Q: What surface of the target does the binder cover?

A: The target is a DUF3467 domain-containing protein from a Trueperaceae bacterium. The binder, an 89-residue minibinder, pairs one of its strands with a target strand, lays a helix against a neighbouring loop, and reaches a proline-rich stretch near the target's C-terminus. All structures and binding outcomes here come from computation, not experiment.

Q: The target sequence is: MADDQGRPNAPQGARPMKLEIDAETAKGRFVNAAIVTHTEDAFFIDFALAYPRQPVRVLGRMIMSPQHAKALLRTLADNVARFEKRVGEIPERPLPNVGQGDTEPSN

The starting binder is: SNGIDITVRLVKYLNEKGELMAIATVNIDYIDDKGKKQNLAILLAGIRAKDVPEIVEVIIREALKKLSKKKLDAIVDKAMEKLNEKLAQ

Modelled complex:
């Protein structure tokens, strides 16, 4: 979220709603794994670091309703589509070079 | 069969060092010890392809540790079989 530039300070004790994020959360955490499961009432998404011969480390568990999880899926898909429009297509197979070779689309 | 259904999607690519890397999705549908249908889905990204089975097994065993040993071993064996098939392509 962008800073509140050029605005005067809000009065103490009657502040409007705003986004709060502590410094540790704002740093973010790199993850290379996601573990997803659900019950009838909730989805559980565990974001983790997974490297060979080390414990798998869950860095965050997010719990949401099935309706919220479905909405998140749509939101992420839309954001990926916007990225591809502005930056370029995300290839299904990451390539080390700029090759235009014919590769199989998925597996 | 036995109420275990595992789907694996594996996208392989070379990194800058020429190592074979993978993006792996493993979906596991199973029946727990109470007879209820359950699922577990695993996404791994940016990992050497050869290391995927070890990491997936660790995740399965921890996430499903409440299952009986027999069911847990069957799930792991089937997941390893599916992963090895995809890695051999």
């Amino acid at each position: 979220m962008a800073d509140d530039q050029g605005r005067p300070n809000a009065p103490q004790g009657a502040r409007p709603m705003k986004l709060e994020i502590d410094a540790e959360t704002a740093k973010g955490r790199f993850v290379n794994a996601a573990i997803v499961t659900h019950t009838e009432d909730a989805f559980f998404i565990d974001f983790a670091l997974a490297y060979p011969r080390q414990p798998v480390r869950v860095l965050g568990r997010m719990i949401m309703s099935p309706q919220h999880a479905k909405a998140l899926l749509r939101t992420l898909a839309d954001n990926v589509a916007r990225f591809e429009k502005r930056v370029g297509e995300i290839p299904e197979r990451p390539l080390p070079n700029v090759g235009q070779g014919d590769t199989e689309p998925s597996n | 069969s036995n109420g275990i259904d595992i789907t694996v999607r594996l996208v392989k690519y070379l990194n800058e060092k020429g190592e074979l890397m993978a993006i792996a999705t493993v979906n596991i549908d199973y029946i727990d010890d109470k007879g209820k249908k359950q699922n577990l889905a695993i996404l791994l990204a940016g990992i050497r392809a050869k290391d995927v089975p070890e990491i997936v097994e660790v995740i399965i065993r921890e996430a499903l540790k409440k299952l009986s040993k027999k069911k847990l071993d069957a799930i792991v064996d089937k997941a390893m079989e599916k992963l090895n098939e995809k890695l051999a392509q």

Each trial edits the baseline, the best binder so far. In the binder's first helix, Val58 rests against target Val56. Would ordering Val58Lys give me a better binder?

A: Yes, a better one is predicted, and it becomes the baseline. Lys58 still touches target Val56 and adds hydrogen bonds to the backbone of target Tyr51 and Gln54. Its long chain probably preserves the packing while its amine reaches the loop's carbonyls.

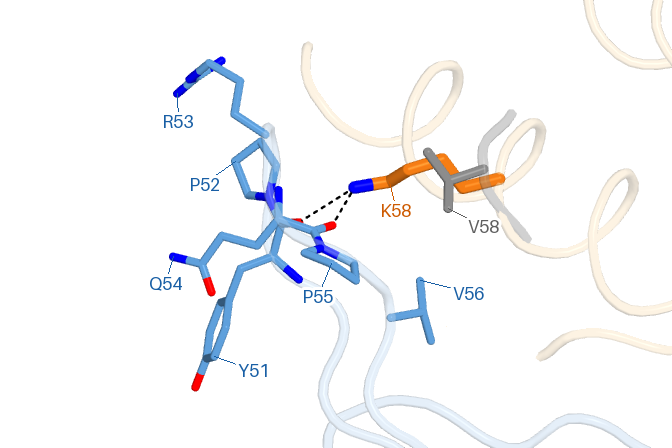
Val58Lys beside target Tyr51, Gln54 and Val56, with the old side chain gray, the new one orange and target residues blue. Throughout, dashed lines are the polar contacts of just the one model drawn; the text counts only contacts that most of the models share.

Q: Binder Tyr13 lies on target Pro94, Ile42 grazes target Ala34, and Leu43 both packs and pairs backbones with that alanine. If we swap in Tyr13Phe/Ile42Leu/Leu43Val, does the binder hold on any differently?

A: Not really; the predicted hold is as before, so the baseline stays. Val43 keeps leucine's contacts and Leu42 meets target Ile35, while Phe13 leaves Pro94 and only brushes target Leu95. Small gains and losses may cancel.

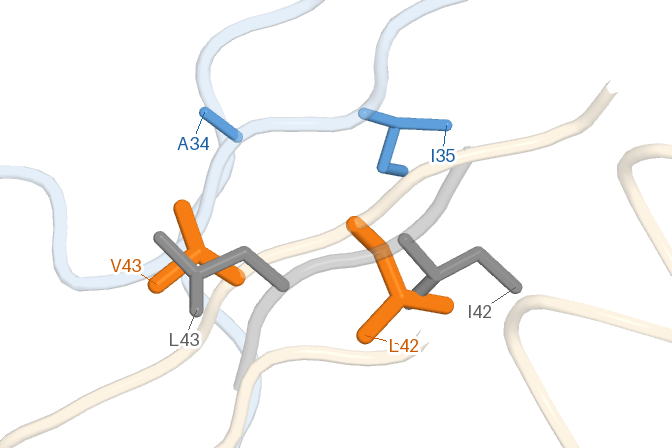
Leu43Val and Ile42Leu with target Ala34 and Ile35.

Q: Binder Ile23 touches target Pro94, Ala45 pairs backbones with target Asn32, and Asp51 sits on target Pro52. Assume Ile23Arg/Ala45Gln/Asp51Ser were introduced. Is binding predicted to drop?

A: No, it's predicted to stay level, and the edits are set aside. Arg23 trades its packing for a hydrogen bond to the backbone of target Glu92. Gln45 and Ser51 keep the old contacts, as one might expect for strand pairing, which uses main-chain atoms.

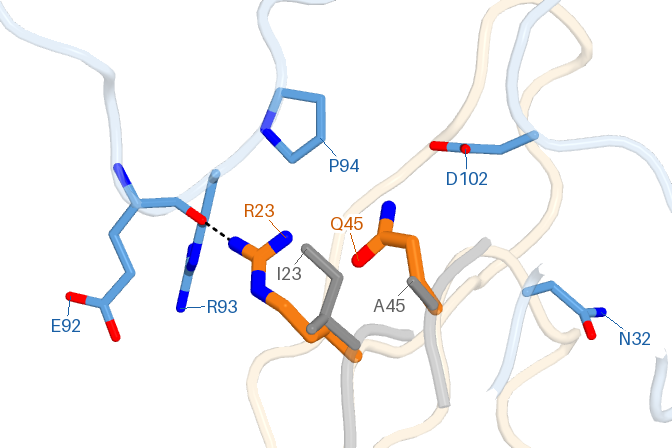
Ala45Gln and Ile23Arg with target Asn32, Glu92 and Pro94.

Q: The binder's Ile55, on the first helix, presses against target Ala50, Tyr51 and Pro52. Would Ile55Val be a better binder to order?

A: Yes, according to the prediction, and it is carried forward. Valine touches the same residues with one carbon fewer. Binder Ile47 now meets target Tyr51, and Ala45 gains a hydrogen bond to target Asn32, though some packing elsewhere goes, including binder Tyr13 on target Pro94. The smaller side chain may let the binder settle closer to the loop.

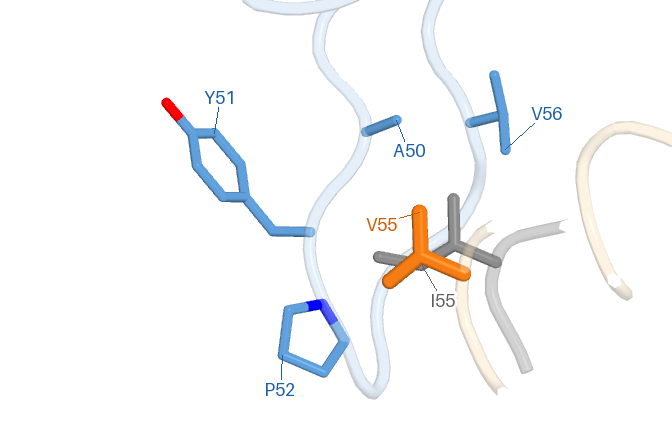
Ile55Val against target Ala50, Tyr51 and Pro52.

Q: Binder Glu54 leans on target Pro52 and hydrogen-bonds to the backbone of target Arg53. Does swapping in Glu54Ile change the hold?

A: Not appreciably in the model, so Glu54 stays. Isoleucine keeps the proline contact but cannot make the hydrogen bond. Binder Lys58 picks up one to the Pro52 backbone, which may compensate.

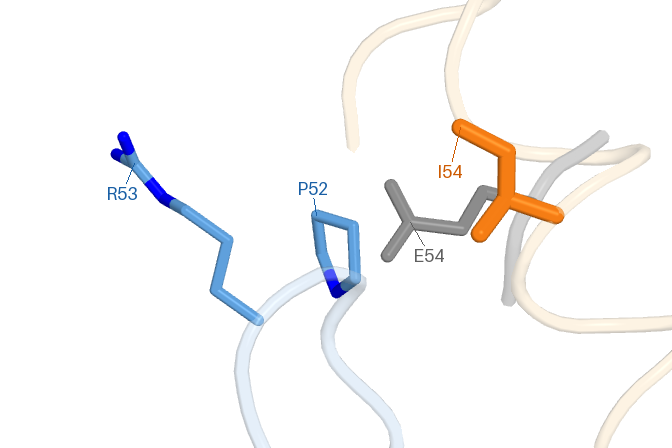
Glu54Ile beside target Pro52 and Arg53.

Q: Binder Leu43 meets target Ala34 through both backbone and side chain. Assume Leu43Ala were introduced. Is binding predicted to drop?

A: No, it's predicted to hold steady, leaving the baseline unchanged. The side-chain packing disappears but the strand pairing survives, suggesting that the backbone does the work here.

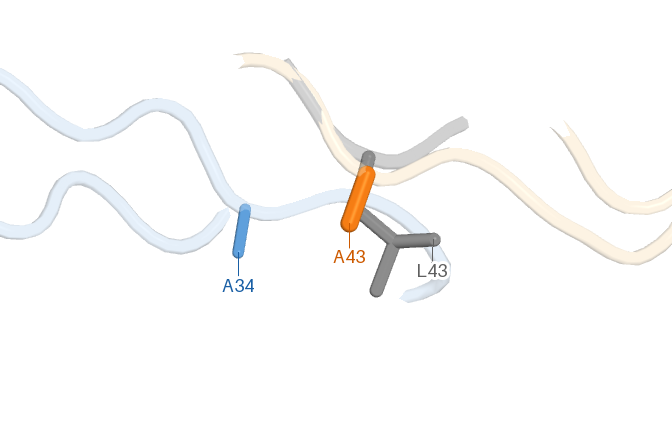
Leu43Ala opposite target Ala34.

Q: Binder Ile42 skims target Ala34, Asp51 and Glu54 both touch target Pro52, and Glu54 bonds to the Arg53 backbone. Would ordering Ile42Tyr/Asp51Lys/Glu54His give me a better binder?

A: No, a far worse one is predicted, and it is discarded. The binding pose is too uncertain to read contacts from. Losing two acids and adding a lysine near target Arg53 could be unfavorable, or tyrosine could crowd the paired strands, but no single edit can be blamed.

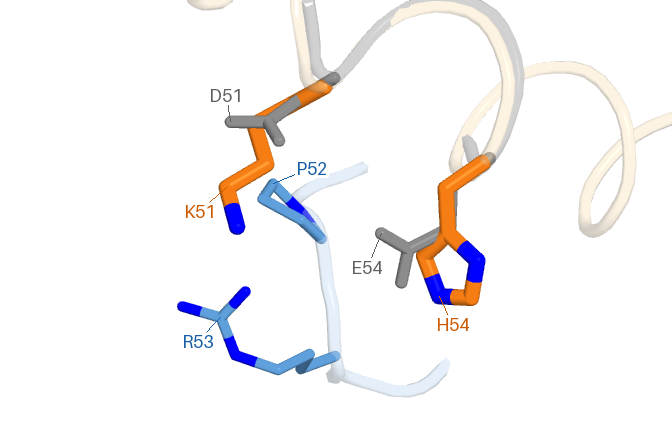
Glu54His and Asp51Lys near target Pro52 and Arg53, with the variant laid onto the earlier design's pose.

Q: The binder's Ala63, further along the helix, only just reaches target Ile35. With Ala63Leu, does it hold on any differently?

A: Not really; the computed hold is about the same, so alanine remains. Leucine does pack against Ile35, but an added hydrophobic contact at this spot apparently brings little.

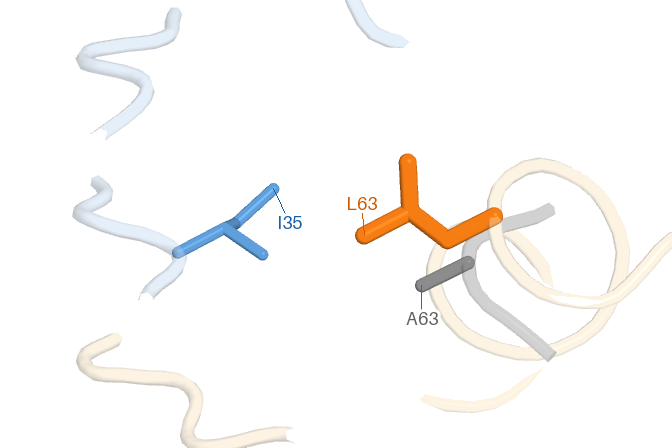
Ala63Leu beside target Ile35.

Q: Binder Ile59 sits against target Ile35, Ala50 and Val56. Suppose we introduce Ile59Leu. Is binding predicted to drop?

A: No, it's predicted to stay level, and the baseline stands. Leucine keeps those partners and also reaches target Ala33. This nonpolar patch seems to accept either shape.

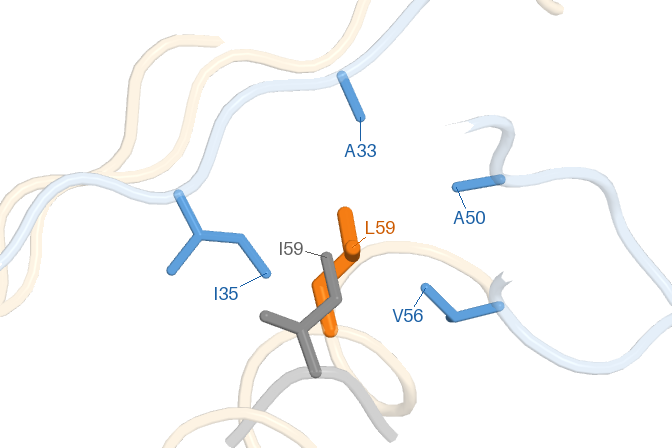
Ile59Leu among target Ala33, Ile35, Ala50 and Val56.

Q: Gly46, on the binder's pairing strand, has no consistent contact with the target. Would ordering Gly46Leu get me a better binder?

A: No, an equivalent one is expected, so glycine stays. Leucine finds target Phe30, but binder Ile47 loses target Tyr51, perhaps an even exchange.

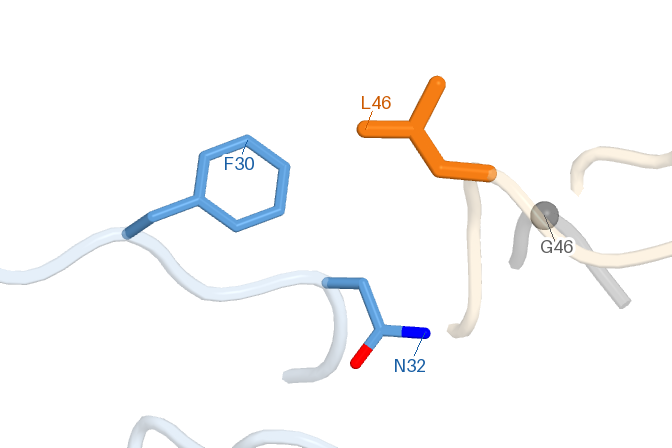
Gly46Leu near target Phe30 and Asn32.

Q: Binder Ala41 pairs backbones with target Val36. If we swap in Ala41Ser, does the hold change?

A: Yes, it's predicted to hold on better, and this becomes the baseline. The pairing persists, and binder Tyr13 returns to target Pro94. The new hydroxyl has no evident partner on the target, so the contacts don't clearly explain the gain.

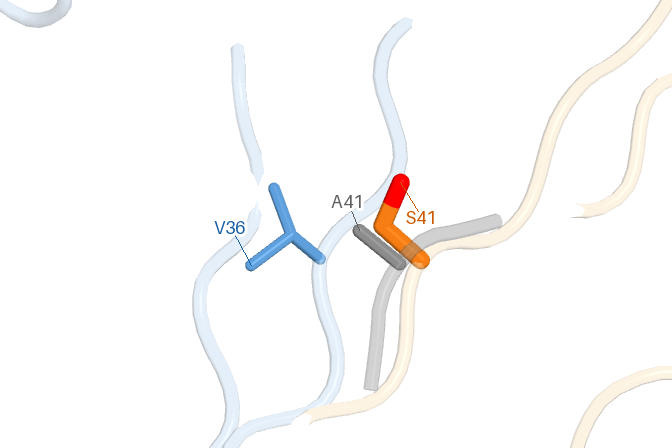
Ala41Ser opposite target Val36.

Q: Binder Asn39 has a backbone hydrogen bond with target Thr37 and touches target His38. Asp51 and Glu54 still rest on target Pro52, with Glu54 bonded to the Arg53 backbone. Assume Asn39His/Asp51Gly/Glu54Asp were introduced. Is binding predicted to drop?

A: Yes, it's predicted to drop, and the edits are rejected. His39 keeps the Thr37 bond but loses His38, while Gly51 and Asp54 hardly reach the loop. New bonds from binder Tyr13 and Asn15 to target Asp102 don't make up the difference. Uncovering Pro52 is a plausible cause, though these edits aren't separated.

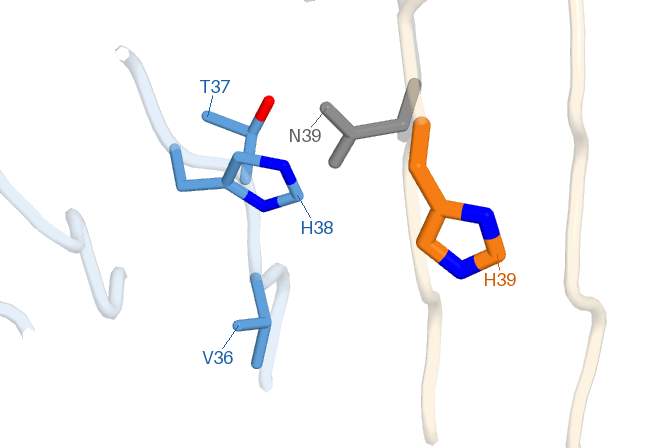
Asn39His beside target Val36, Thr37 and His38.

Q: Binder Lys58 hydrogen-bonds to the backbone of target Tyr51 and Gln54. Would ordering Lys58Gly give me a better binder?

A: No, a worse one is predicted, so lysine stays. Glycine loses those bonds and scarcely touches target Val56; it also tends to destabilize helices. With valine also predicted to bind less well than lysine, the long hydrogen-bond donor looks like the useful feature.

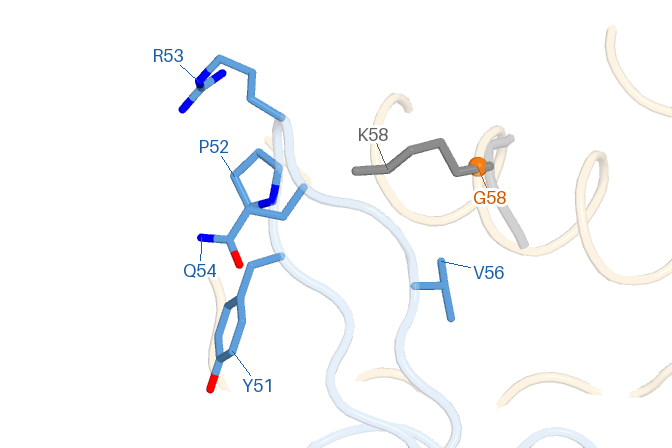
Lys58Gly beside target Tyr51, Gln54 and Val56.

Q: Binder Leu40 lightly brushes target Ile35 and Val36. If we swap in Leu40Gln, does the binder hold on any differently?

A: Yes, it loses hold in the prediction, and leucine is kept. Glutamine actually packs more against Ile35, so more contact need not help. A polar amide may be poorly satisfied beside that hydrophobic side chain.

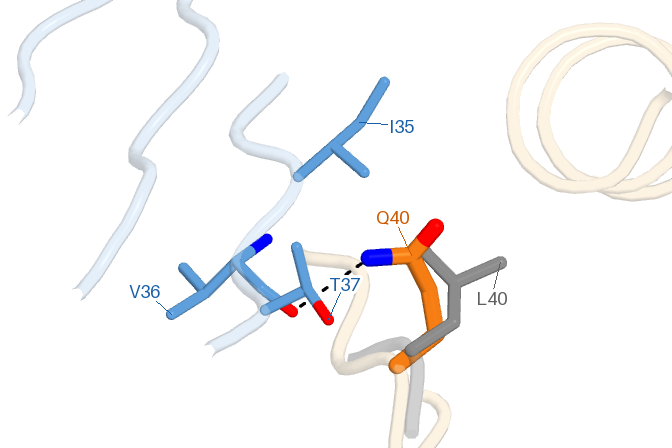
Leu40Gln near target Ile35, Val36 and Thr37.

Q: Binder Lys17, in a loop, has no lasting target contact. Leu40 grazes target Ile35 and Val36, and Glu54 engages target Pro52 and Arg53. Assume Lys17Leu/Leu40Gln/Glu54His were introduced. Is binding predicted to drop?

A: Yes, a drop is predicted, so the baseline stands. The pose shifts: His54 packs on Pro52 and bonds to its backbone, Gln40 again meets Ile35, and binder Tyr13 leaves target Pro94. Leu17 makes no steady contact. Leu40Gln alone is already unfavorable and could account for the result.

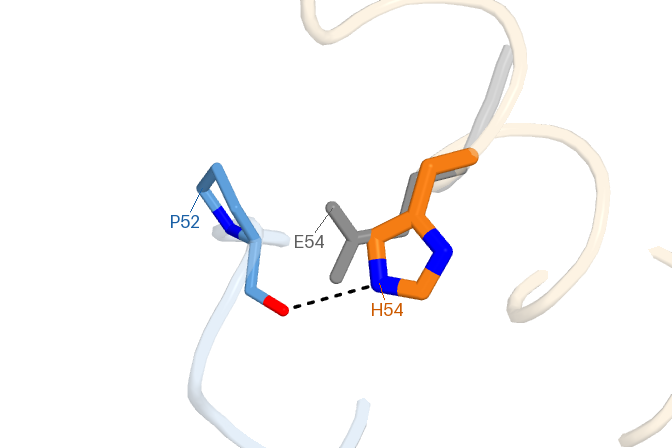
Glu54His beside target Pro52, with the old binder laid onto the new pose.

Q: In the current baseline, binder Ala63 makes no steady contact with the target. Would Ala63Arg be a better binder to order?

A: No, it's predicted to be equivalent and isn't kept. Arginine packs on target Ile35 and forms a salt bridge with target Asp46, but also approaches target Arg61. Attraction and repulsion may offset each other.

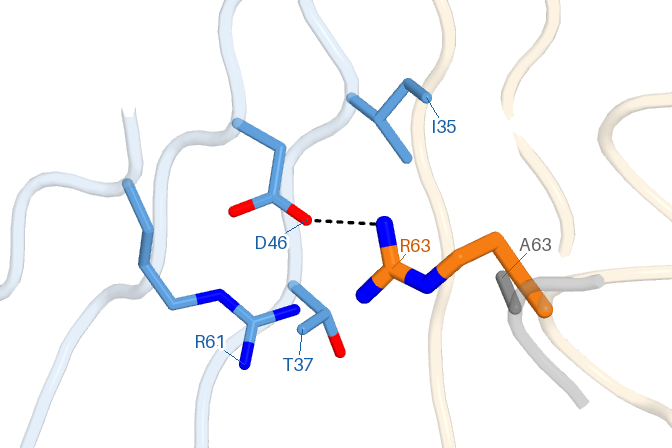
Ala63Arg among target Ile35, Asp46 and Arg61.

Q: Glu16, in a binder loop, touches target Asn97. Does swapping in Glu16Asp alter the hold?

A: Not really; the modelled hold is as before, and Glu16 stays. Aspartate keeps both the charge and the contact, so the extra length seems unimportant.

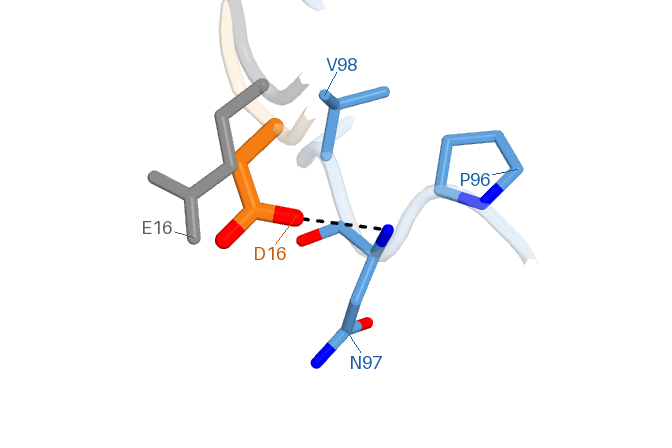
Glu16Asp near target Pro96, Asn97 and Val98.

Q: Binder Asn39 has its backbone bond with target Thr37 and packs on target His38. Neither Glu62, on the first helix, nor Val76, on the second, steadily touches the target. Assume Asn39Thr/Glu62Gln/Val76Ile were introduced. Is binding predicted to drop?

A: No, it's predicted to rise, and all three edits enter the baseline. Gln62 packs on target Val56, and binder Ile59 regains target Ala50. Thr39 only skims the target strand, and Ile76 stays off the interface. A neutral side chain may suit Val56 better than an acid, and threonine favors strands, but the credit can't be assigned.

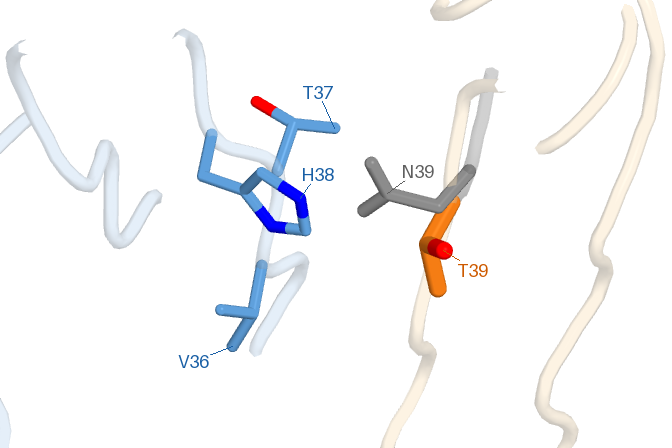
Asn39Thr beside target Val36, Thr37 and His38.

Q: Which design is best overall?

A: That one, which is predicted to bind far better than the start. It carries Asn39Thr/Ala41Ser/Ile55Val/Val58Lys/Glu62Gln/Val76Ile, and its interface is modelled with confidence.

Its sequence is: SNGIDITVRLVKYLNEKGELMAIATVNIDYIDDKGKKQTLSILLAGIRAKDVPEVVEKIIRQALKKLSKKKLDAIIDKAMEKLNEKLAQ

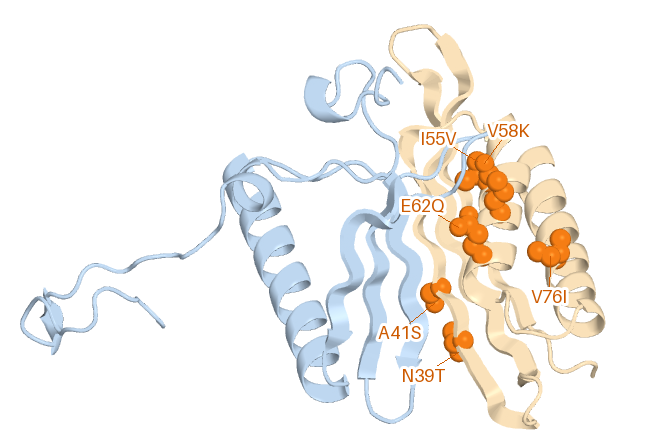
The final complex, with the target pale blue, the binder pale orange and side chains that differ from the start as orange spheres.

Q: What does this target want from a binder?

A: The predictions favor a strand whose positions 41, 43 and 45 pair backbones with target Val36, Ala34 and Asn32. Serine does better than alanine at 41, side-chain size matters little at 43, and hydrophobic leucine beats glutamine at 40.

On the helix, they favor compact valine at 55 against target Ala50, Tyr51 and Pro52, lysine at 58 to bond with the loop backbone, and isoleucine or leucine at 59 over target Ile35 and Val56. Binder Asp51 and Glu54 cover target Pro52, while Tyr13 and Ile23 rest on target Pro94. Thr39, Gln62 and Ile76 are supported only as a group.

They argue against glycine at 58 and glutamine at 40. More tentatively, since other edits came along, they discourage shortening both 51 and 54 or replacing both acids with lysine and histidine. Larger side chains at 46 or 63 add contacts without a predicted benefit.